# Reading an antibody interface, one mutation at a time

The target is a bacterial protein of the nuclear transport factor 2 family, and the binder is an antibody Fv, with one heavy and one light variable domain. The structures and binding effects here are computed, not measured; they are plausible, but remain predictions.

Target sequence: MATDAEIARIEAVLNEFHAAASHADEARYLALLSPEAVLLGTDGGERWAGEAYRSFIHSYFSRGIGWTYVPSQRSVELAADGRTAWFDERLENESYGACRGTGVLQVRDNEWKIEHYNLSVPIPNQIAEEVVSRIRETSESR

Starting design, heavy then light: VH: QVQLQQSGTELKKPGASVKISCKATGYTSRWYFYEWIKQRPGHGLEWIGEIVPFFDNINYNENFKGKATFTANTSSNTVYMQLSSLTSEDSAVYYCARRDFLEPAVYWGQGTLVTVSA VL: DIVMTQSQKFMSTSVGDRVSVTCKASQNVGKDLAWYQEKPGQSPKTLIYSATNRASGVPDRFTGSASGTDFTLTITNVQSEDLAEYFCQQAYSLPLTFGGGTKLEIK

This is the structural model for those sequences.
Amino acid sequence: MATDAEIARIEAVLNEFHAAASHADEARYLALLSPEAVLLGTDGGERWAGEAYRSFIHSYFSRGIGWTYVPSQRSVELAADGRTAWFDERLENESYGACRGTGVLQVRDNEWKIEHYNLSVPIPNQIAEEVVSRIRETSESR
Amino acid sequence: QVQLQQSGTELKKPGASVKISCKATGYTSRWYFYEWIKQRPGHGLEWIGEIVPFFDNINYNENFKGKATFTANTSSNTVYMQLSSLTSEDSAVYYCARRDFLEPAVYWGQGTLVTVSA
Amino acid sequence: DIVMTQSQKFMSTSVGDRVSVTCKASQNVGKDLAWYQEKPGQSPKTLIYSATNRASGVPDRFTGSASGTDFTLTITNVQSEDLAEYFCQQAYSLPLTFGGGTKLEIK
Repeated sequence: MATDAEIARIEAVLNEFHAAASHADEARYLALLSPEAVLLGTDGGERWAGEAYRSFIHSYFSRGIGWTYVPSQRSVELAADGRTAWFDERLENESYGACRGTGVLQVRDNEWKIEHYNLSVPIPNQIAEEVVSRIRETSESR
Repeated sequence: QVQLQQSGTELKKPGASVKISCKATGYTSRWYFYEWIKQRPGHGLEWIGEIVPFFDNINYNENFKGKATFTANTSSNTVYMQLSSLTSEDSAVYYCARRDFLEPAVYWGQGTLVTVSA
Repeated sequence: DIVMTQSQKFMSTSVGDRVSVTCKASQNVGKDLAWYQEKPGQSPKTLIYSATNRASGVPDRFTGSASGTDFTLTITNVQSEDLAEYFCQQAYSLPLTFGGGTKLEIK
């Protein structure tokens, strides 16, 4: 009951996170983040934290530029203290196709806040060797 | 490492149009803003507007609506600005610039001189 | 529109001096403020982004600071190659706007 209720609250935060991004709603989006929240994008160089994360969101959402990731198959785990949680979820995006989201939430002032969100495009095993070869070429050409 | 290469000097008559290109070399990202800036002697720098090609998002300074039109070719990493119905007041150096999304420093192109005379 | 005011249009200084170029925003722009240097015959170059951060390759004698809507570019140990016009720009709200510029002469 209590654990199910906390999981439901965490799921609502994550659903709201994706909904706010889809509507480019800056106030809704930022309200879900801890002050030190981190976002990792699909490119290895894409890391936003804290104030830089909020500035990044402001730059895009203030222009009406949002993004839509439709979550499914989410798993949420609570730490023993009931104040920290981690999750993984499948995402669908019109541009990238199948993605994976993972992250961490913490209770702050009796609310669940996102501390970390990692967004990735998983590489199918069938093409992994080819993709790795292409990535190595990109790194070597630098 | 990022270079922005603009098309060359343009000499035009009043009433004509001109299309300026800005090609980015090196790393590119869906997040980059491409800005266009006008500079006339004695008038400082004036922001014409911006384009975010991946999102097909374009914002014009109100003073340039109907004057400037932005387009992009993402496969060639090139953005364009067309200026229509040219007058002598359109004679200027035009810069493209790219705004970095992580370190939001702006990287400037070399500029394109446009001269409008009868 | 947010107006960016550089009240000093011209400044004169000497090699080795310290000089401060000021810029005031008409409303809050957070830290979304940049400083650009335009040397004669060259395109503008970013010196400072996010009000206080030096762009890559910029000497540490260039420093940006902010207090509310008042922004300052400070140049210590001025060098002859600092002969340029200096512009601020806010990047917080559309339309993006520039200050009028400050021309620095070096004697």

Residues are numbered sequentially along each chain.

The starting design sits over the target's helical stretch from E51 to R63, reaching the neighbouring strand residue W48 and loop residues such as D43, E46 and I65. The heavy chain supplies most of the contacts. In CDR-H1, heavy W31 lies among target W48, F56, Y60 and W67 and hydrogen-bonds to E46, while heavy F33 packs on Y60 and R63. In CDR-H2, heavy E50 forms a salt bridge with target R63, and heavy V52, F55 and N57 lie against I65. In CDR-H3, heavy F101 and L102 cover the E46–W48 edge. The light chain adds Y92 against target H58 and L94 against R63.

Each round tests mutations on the best design so far, called the template.

## Heavy R30I

Q: Does heavy R30I, in CDR-H1, give this binder better predicted affinity for the target than the starting template has?

A: Yes, better affinity is predicted, and R30I joins the template. The original arginine hydrogen-bonds to target Y96 and packs against it. The isoleucine only grazes E46, Y60 and Y96, so its own contacts don't explain the gain. Nearby, heavy W31 now packs on E46, heavy F55 reaches Y60, and the backbone of heavy Y32 hydrogen-bonds to Y60. One possible reason is that an uncharged side chain is easier to bury here than a charged one.

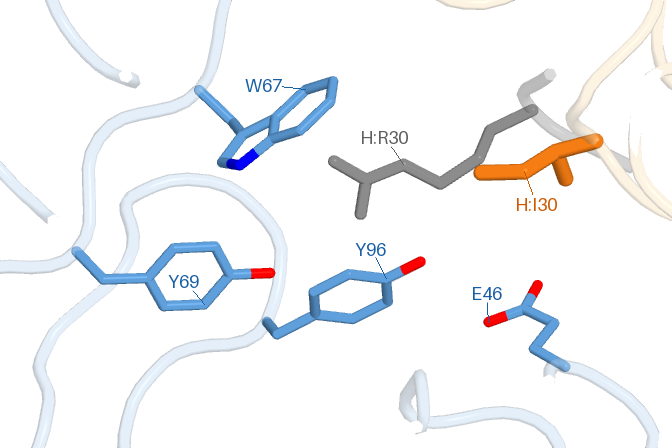
Close-up of heavy R30I, with the old side chain gray, the new one orange and target residues E46, W67, Y69 and Y96 blue. These views use one predicted model apiece and draw its polar contacts as dashes; the discussion ignores those that don't recur across predictions.

## Heavy L102Y

Q: Is heavy L102Y, in CDR-H3, a gain-of-affinity mutation?

A: No, it is predicted to reduce affinity, so the template keeps L102. Leucine packs on target G45, E46 and W48. Tyrosine still packs on G45 and E46 but no longer on W48. Tyrosine is larger and more polar than leucine, and this spot may suit a compact, greasy side chain better.

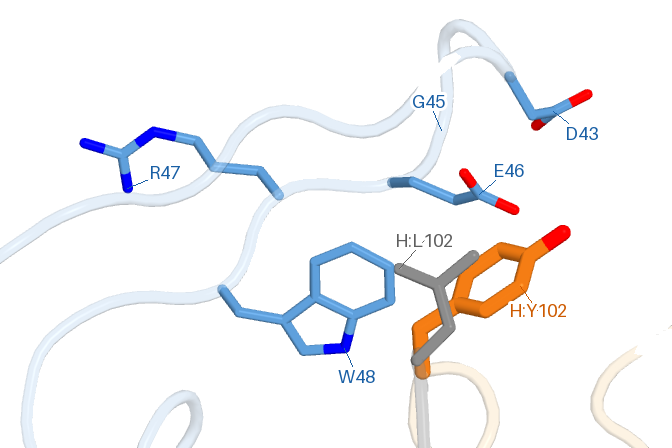
Close-up of heavy L102Y with target residues D43, G45, E46, R47 and W48.

## Heavy W31V with heavy N57E

Q: What's the verdict on heavy W31V in CDR-H1 together with heavy N57E in CDR-H2?

A: Unfavourable, with much weaker binding predicted; the template is unchanged. Before the change, heavy W31 hydrogen-bonds to target E46 and packs on E46, W48, F56, Y60 and W67. Valine keeps only F56 and Y60. At position 57, the asparagine side chain hydrogen-bonds to the backbone of target R63 and packs on I65; glutamate keeps only the I65 contact. The loss of a broad aromatic surface is a likely contributor, but this round alone can't divide the blame.

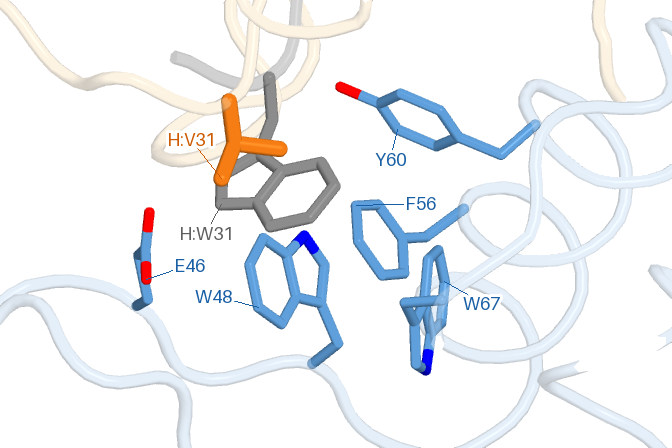
Close-up of heavy W31V with target residues E46, W48, F56, Y60 and W67.

## Heavy W31Y with light L94Y

Q: True or false: relative to the template, heavy W31Y combined with light L94Y would favor binding to the target?

A: False; the pair is predicted to disfavor binding strongly, and neither mutation is kept. The template has heavy W31 in its aromatic pocket and light L94, in CDR-L3, packed on target R63. For the two tyrosines, the model offers no placement reliable enough to read contacts from. The contacts therefore can't explain the drop or say which mutation matters more. What the round does show is that keeping an aromatic ring at heavy 31 doesn't rescue this combination.

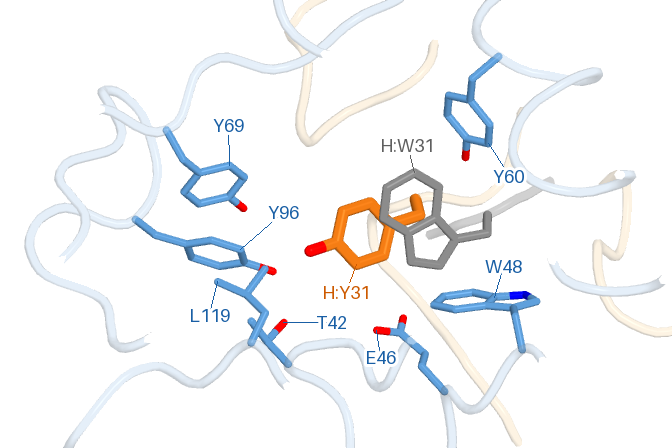
Close-up of heavy W31Y with target residues T42, E46, W48, Y60, Y69, Y96 and L119.

## Heavy F101W

Q: Is heavy F101W, in CDR-H3, harmful or helpful?

A: Harmful, apparently: binding is predicted to be weaker, and F101 stays in the template. Phenylalanine packs on target F56, S59 and Y60, while its backbone hydrogen-bonds to W48. Tryptophan keeps S59 and Y60 but loses both F56 and the backbone bond. Both side chains are aromatic, so the likeliest difference is size: the larger ring may not fit as well.

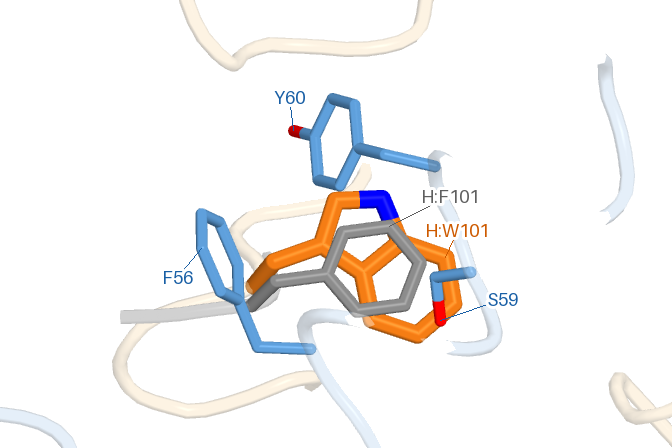
Close-up of heavy F101W with target residues F56, S59 and Y60.

## Heavy Y27G with light L96F

Q: Tighter or looser binding after heavy Y27G, in CDR-H1, and light L96F, in CDR-L3?

A: Looser, and by a large margin, according to the prediction; the template stands. Heavy position 27 has no steady target contact in this round's models, either as tyrosine or as glycine. Light L96 only brushes target R63, whereas phenylalanine packs firmly on it. The visible change is thus an added contact, which does not explain the loss. More contact is not automatically better binding, and the two mutations remain unseparated here.

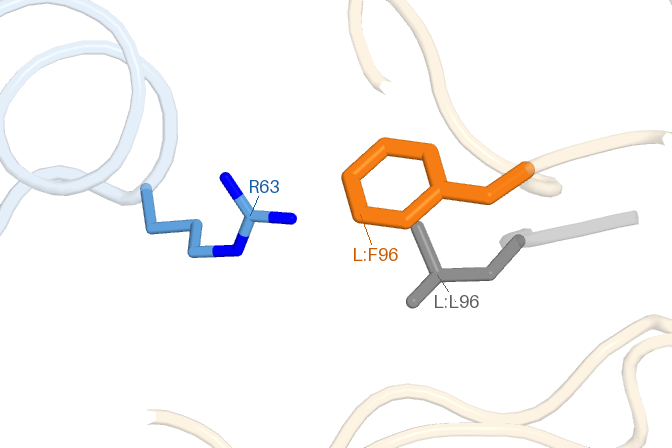
Close-up of light L96F with target residue R63.

## Light D32K

Q: Does light D32K, in CDR-L1, give this binder better predicted affinity than the template has?

A: No, poorer affinity is predicted, and D32 remains. Aspartate hydrogen-bonds to target S55. Lysine appears busier: it hydrogen-bonds to S55 and S59 and packs on S55 and H58. Some heavy-chain contacts shift too, with W31 no longer packing on E46 and F55 no longer on Y60. The local contacts don't account for the result, though reversing the charge at this position may be part of the cost.

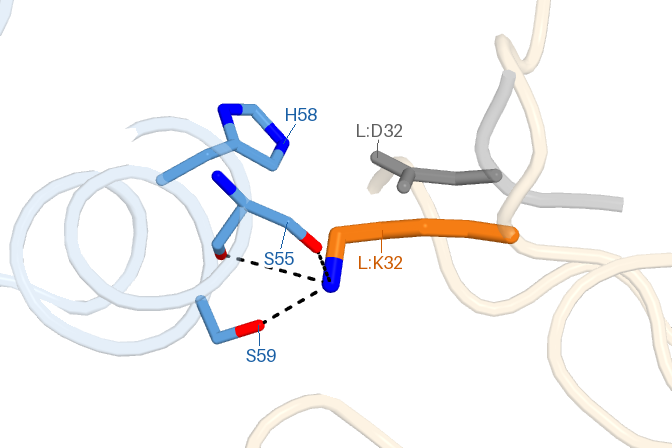
Close-up of light D32K with target residues S55, H58 and S59.

## Heavy Y27G with heavy N57E

Q: Is the pair heavy Y27G and heavy N57E a gain-of-affinity change?

A: No, affinity is predicted to be about unchanged, and the template carries on without them. Heavy position 27 again shows no steady contact before or after. Glutamate at 57 loses the side-chain hydrogen bond to the backbone of target R63 but still packs on I65. That bond may therefore matter little, although two opposing effects could also cancel. The result makes N57E a less likely main culprit in its earlier pairing with W31V, and Y27G a less likely one in its pairing with light L96F.

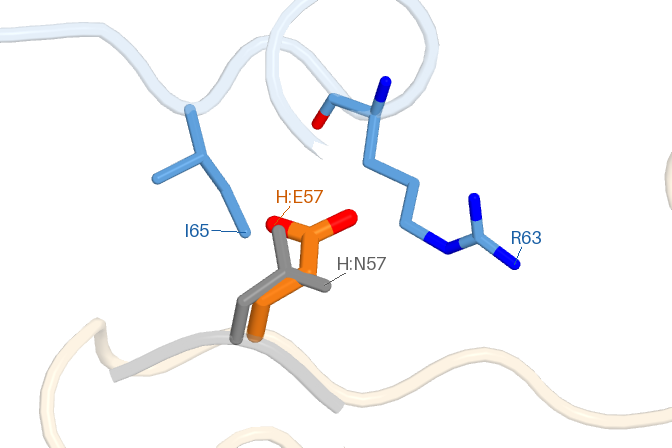
Close-up of heavy N57E with target residues R63 and I65.

## Heavy N57S with light G30Y

Q: What's the verdict on heavy N57S in CDR-H2 with light G30Y in CDR-L1?

A: Favourable: binding is predicted to improve, and both mutations enter the template. Serine gives up asparagine's hydrogen bond to the backbone of target R63 but keeps packing on I65. On the light chain, glycine has no steady contact, while tyrosine packs on target R54. Its neighbours engage as well: light K31 packs on E51, and light D32 forms a salt bridge with R54. The new light-chain contacts are a reasonable explanation, but the mutations were not tested apart.

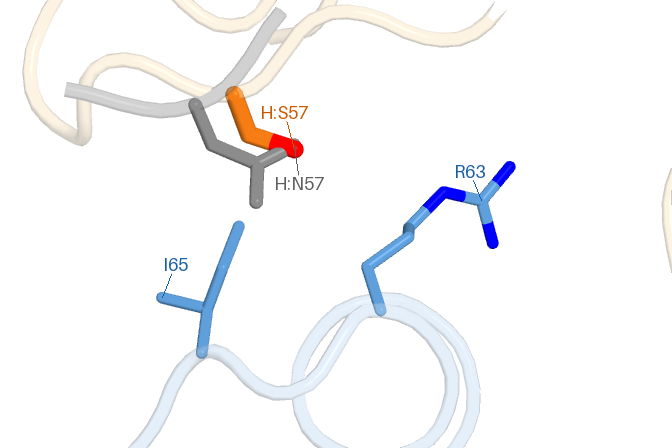
Close-up of heavy N57S with target residues R63 and I65.

## Heavy Y27F

Q: True or false: relative to the template, heavy Y27F would favor binding to the target?

A: False; binding is predicted to be essentially unaffected, and Y27 stays. In this round's model of the template, tyrosine packs on target R142, and phenylalanine makes no steady contact. Losing that contact costs little in the prediction, which suggests that it contributes little. The mutation removes only a hydroxyl group and leaves the ring in place.

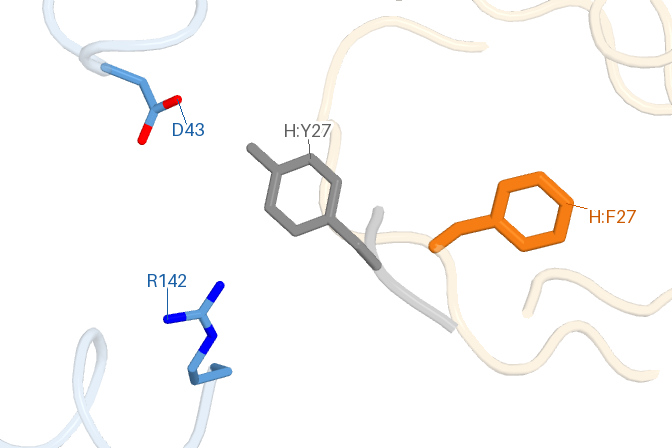
Close-up of heavy Y27F with target residues D43 and R142.

## Heavy Y27E with heavy W31F

Q: Are heavy Y27E and heavy W31F, both in CDR-H1, harmful or helpful together?

A: Harmful, apparently, with a large predicted loss of binding; the template keeps both original residues. Glutamate at 27 loses the packing on target R142. Phenylalanine at 31 loses the hydrogen bond to E46 and the packing on E46, W48, F56, Y60 and W67, leaving only a bond from its backbone to Y60. The smaller ring may fail to fill tryptophan's place, though Y27E could also contribute.

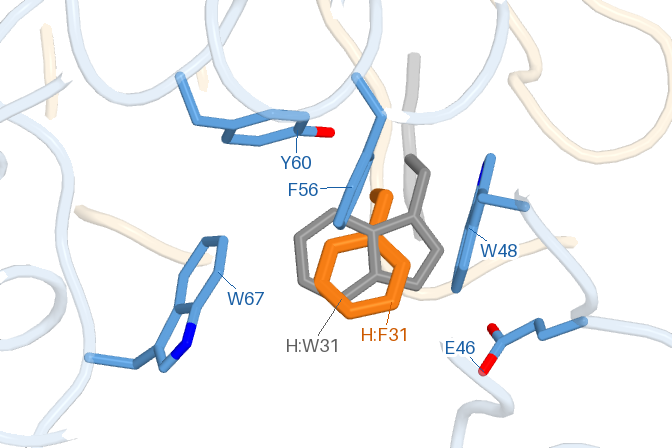
Close-up of heavy W31F with target residues E46, W48, F56, Y60 and W67.

## Heavy Y34M with heavy L102V

Q: Tighter or looser binding after heavy Y34M, in CDR-H1, and heavy L102V, in CDR-H3?

A: Tighter, by prediction, and both mutations join the template. Heavy position 34 has no steady target contact before or after. At 102, valine keeps leucine's packing on target G45 and E46 but gives up W48. The contacts don't explain the gain, and the pair leaves its source open. Still, a small, greasy side chain at 102 is at least compatible with improvement.

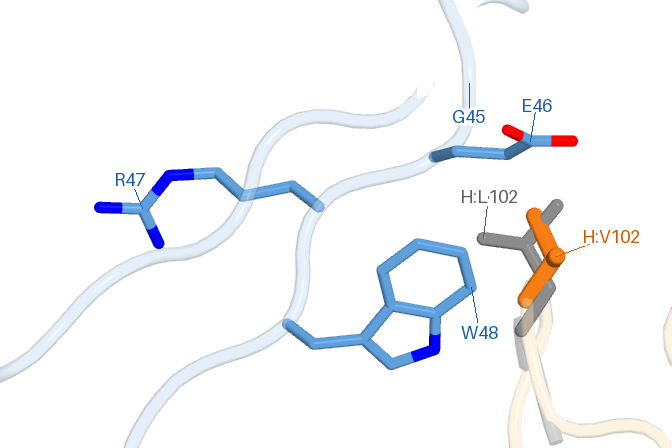
Close-up of heavy L102V with target residues G45, E46, R47 and W48.

## Heavy F33L with light D32S

Q: Does heavy F33L in CDR-H1, joined with light D32S in CDR-L1, give better predicted affinity than the template has?

A: No, far poorer affinity is predicted, and neither is kept. Heavy F33 packs on target S59, Y60 and R63; leucine barely reaches R63. Light D32 forms a salt bridge with R54 and hydrogen-bonds to S55, despite lying near the like-charged E51; serine has no steady contact. Heavy W31 also loses its hold on E46 and W48. Losing an aromatic ring and a charge could each hurt, but their shares are unknown.

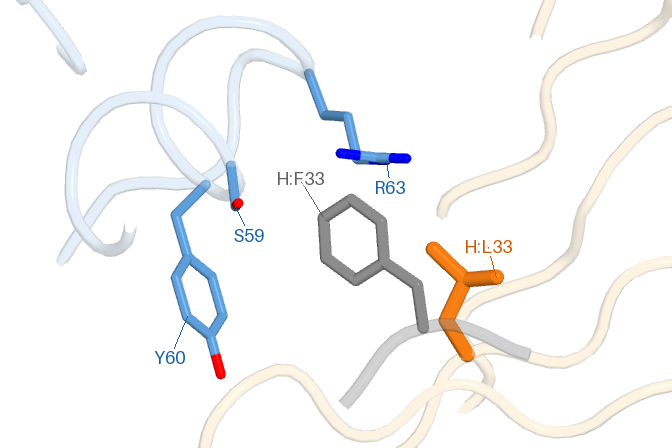
Close-up of heavy F33L with target residues S59, Y60 and R63.

## Heavy Y27K with light K31Y

Q: Is the pair heavy Y27K and light K31Y a gain-of-affinity change?

A: No, predicted affinity is about the same, so the template stays as it is. Heavy Y27 hydrogen-bonds to target D43 in this model, and lysine makes no steady contact. In CDR-L1, light K31 packs on target E51, and tyrosine does too. That preserved contact fits a neutral result, though offsetting effects can't be excluded.

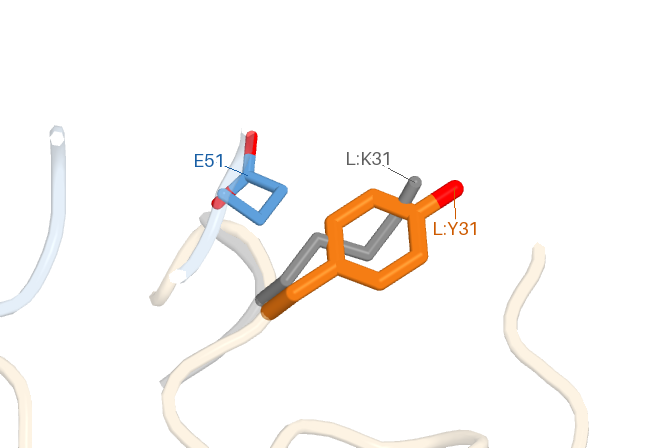
Close-up of light K31Y with target residue E51.

## The final design

The overall best is the template carrying heavy R30I, Y34M, N57S and L102V with light G30Y. Its binding is predicted to be far better than the starting design's, and its modelled interface is confident.

Final design, heavy then light: VH: QVQLQQSGTELKKPGASVKISCKATGYTSIWYFMEWIKQRPGHGLEWIGEIVPFFDSINYNENFKGKATFTANTSSNTVYMQLSSLTSEDSAVYYCARRDFVEPAVYWGQGTLVTVSA VL: DIVMTQSQKFMSTSVGDRVSVTCKASQNVYKDLAWYQEKPGQSPKTLIYSATNRASGVPDRFTGSASGTDFTLTITNVQSEDLAEYFCQQAYSLPLTFGGGTKLEIK

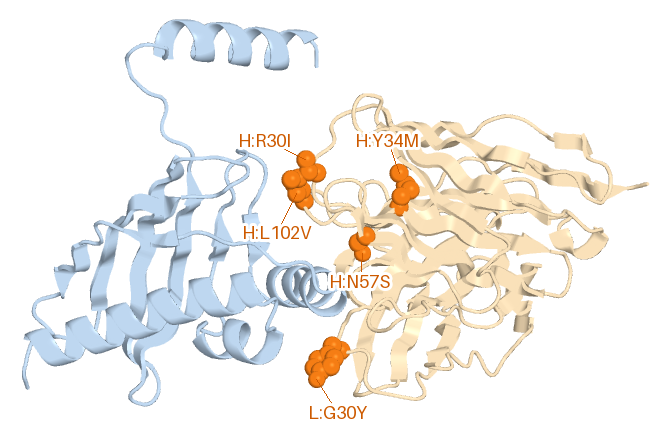
The whole final complex, with the target pale blue, the binder pale orange and the side chains that differ from the start shown as orange spheres.

## What this target wants from a binder

The predictions favor a heavy-chain aromatic core. Position 31 wants tryptophan, set among target E46, W48, F56, Y60 and W67: valine, tyrosine and phenylalanine all accompany large losses, though always beside another mutation. Position 101 favors phenylalanine over tryptophan. Position 33 probably wants its aromatic ring too, but leucine was tested only alongside a light-chain change.

Around that core, heavy 30 favors uncharged isoleucine over arginine. Heavy 102 seems to suit a compact, greasy side chain: tyrosine is worse, while valine appears in an improved pair. Heavy 57 tolerates losing its hydrogen bond to R63, and serine works well in combination. Heavy 27 is forgiving, since phenylalanine alone changes little, so its shifting contacts deserve little weight.

On the light chain, an acidic residue at 32 looks worth keeping near target R54; lysine is worse, and serine belongs to a poor pair. Tyrosine at 30 is promising beside R54, though unproven alone. Phenylalanine at 96 is best avoided, with some doubt because of its partner.

Heavy E50, V52 and F55 and light Y92 keep their places against R63, I65, Y60 and H58, but they were never varied, so their importance is only suggested by their contacts. The broader lesson is to protect the aromatic core first, and not to judge a mutation by how many contacts it adds.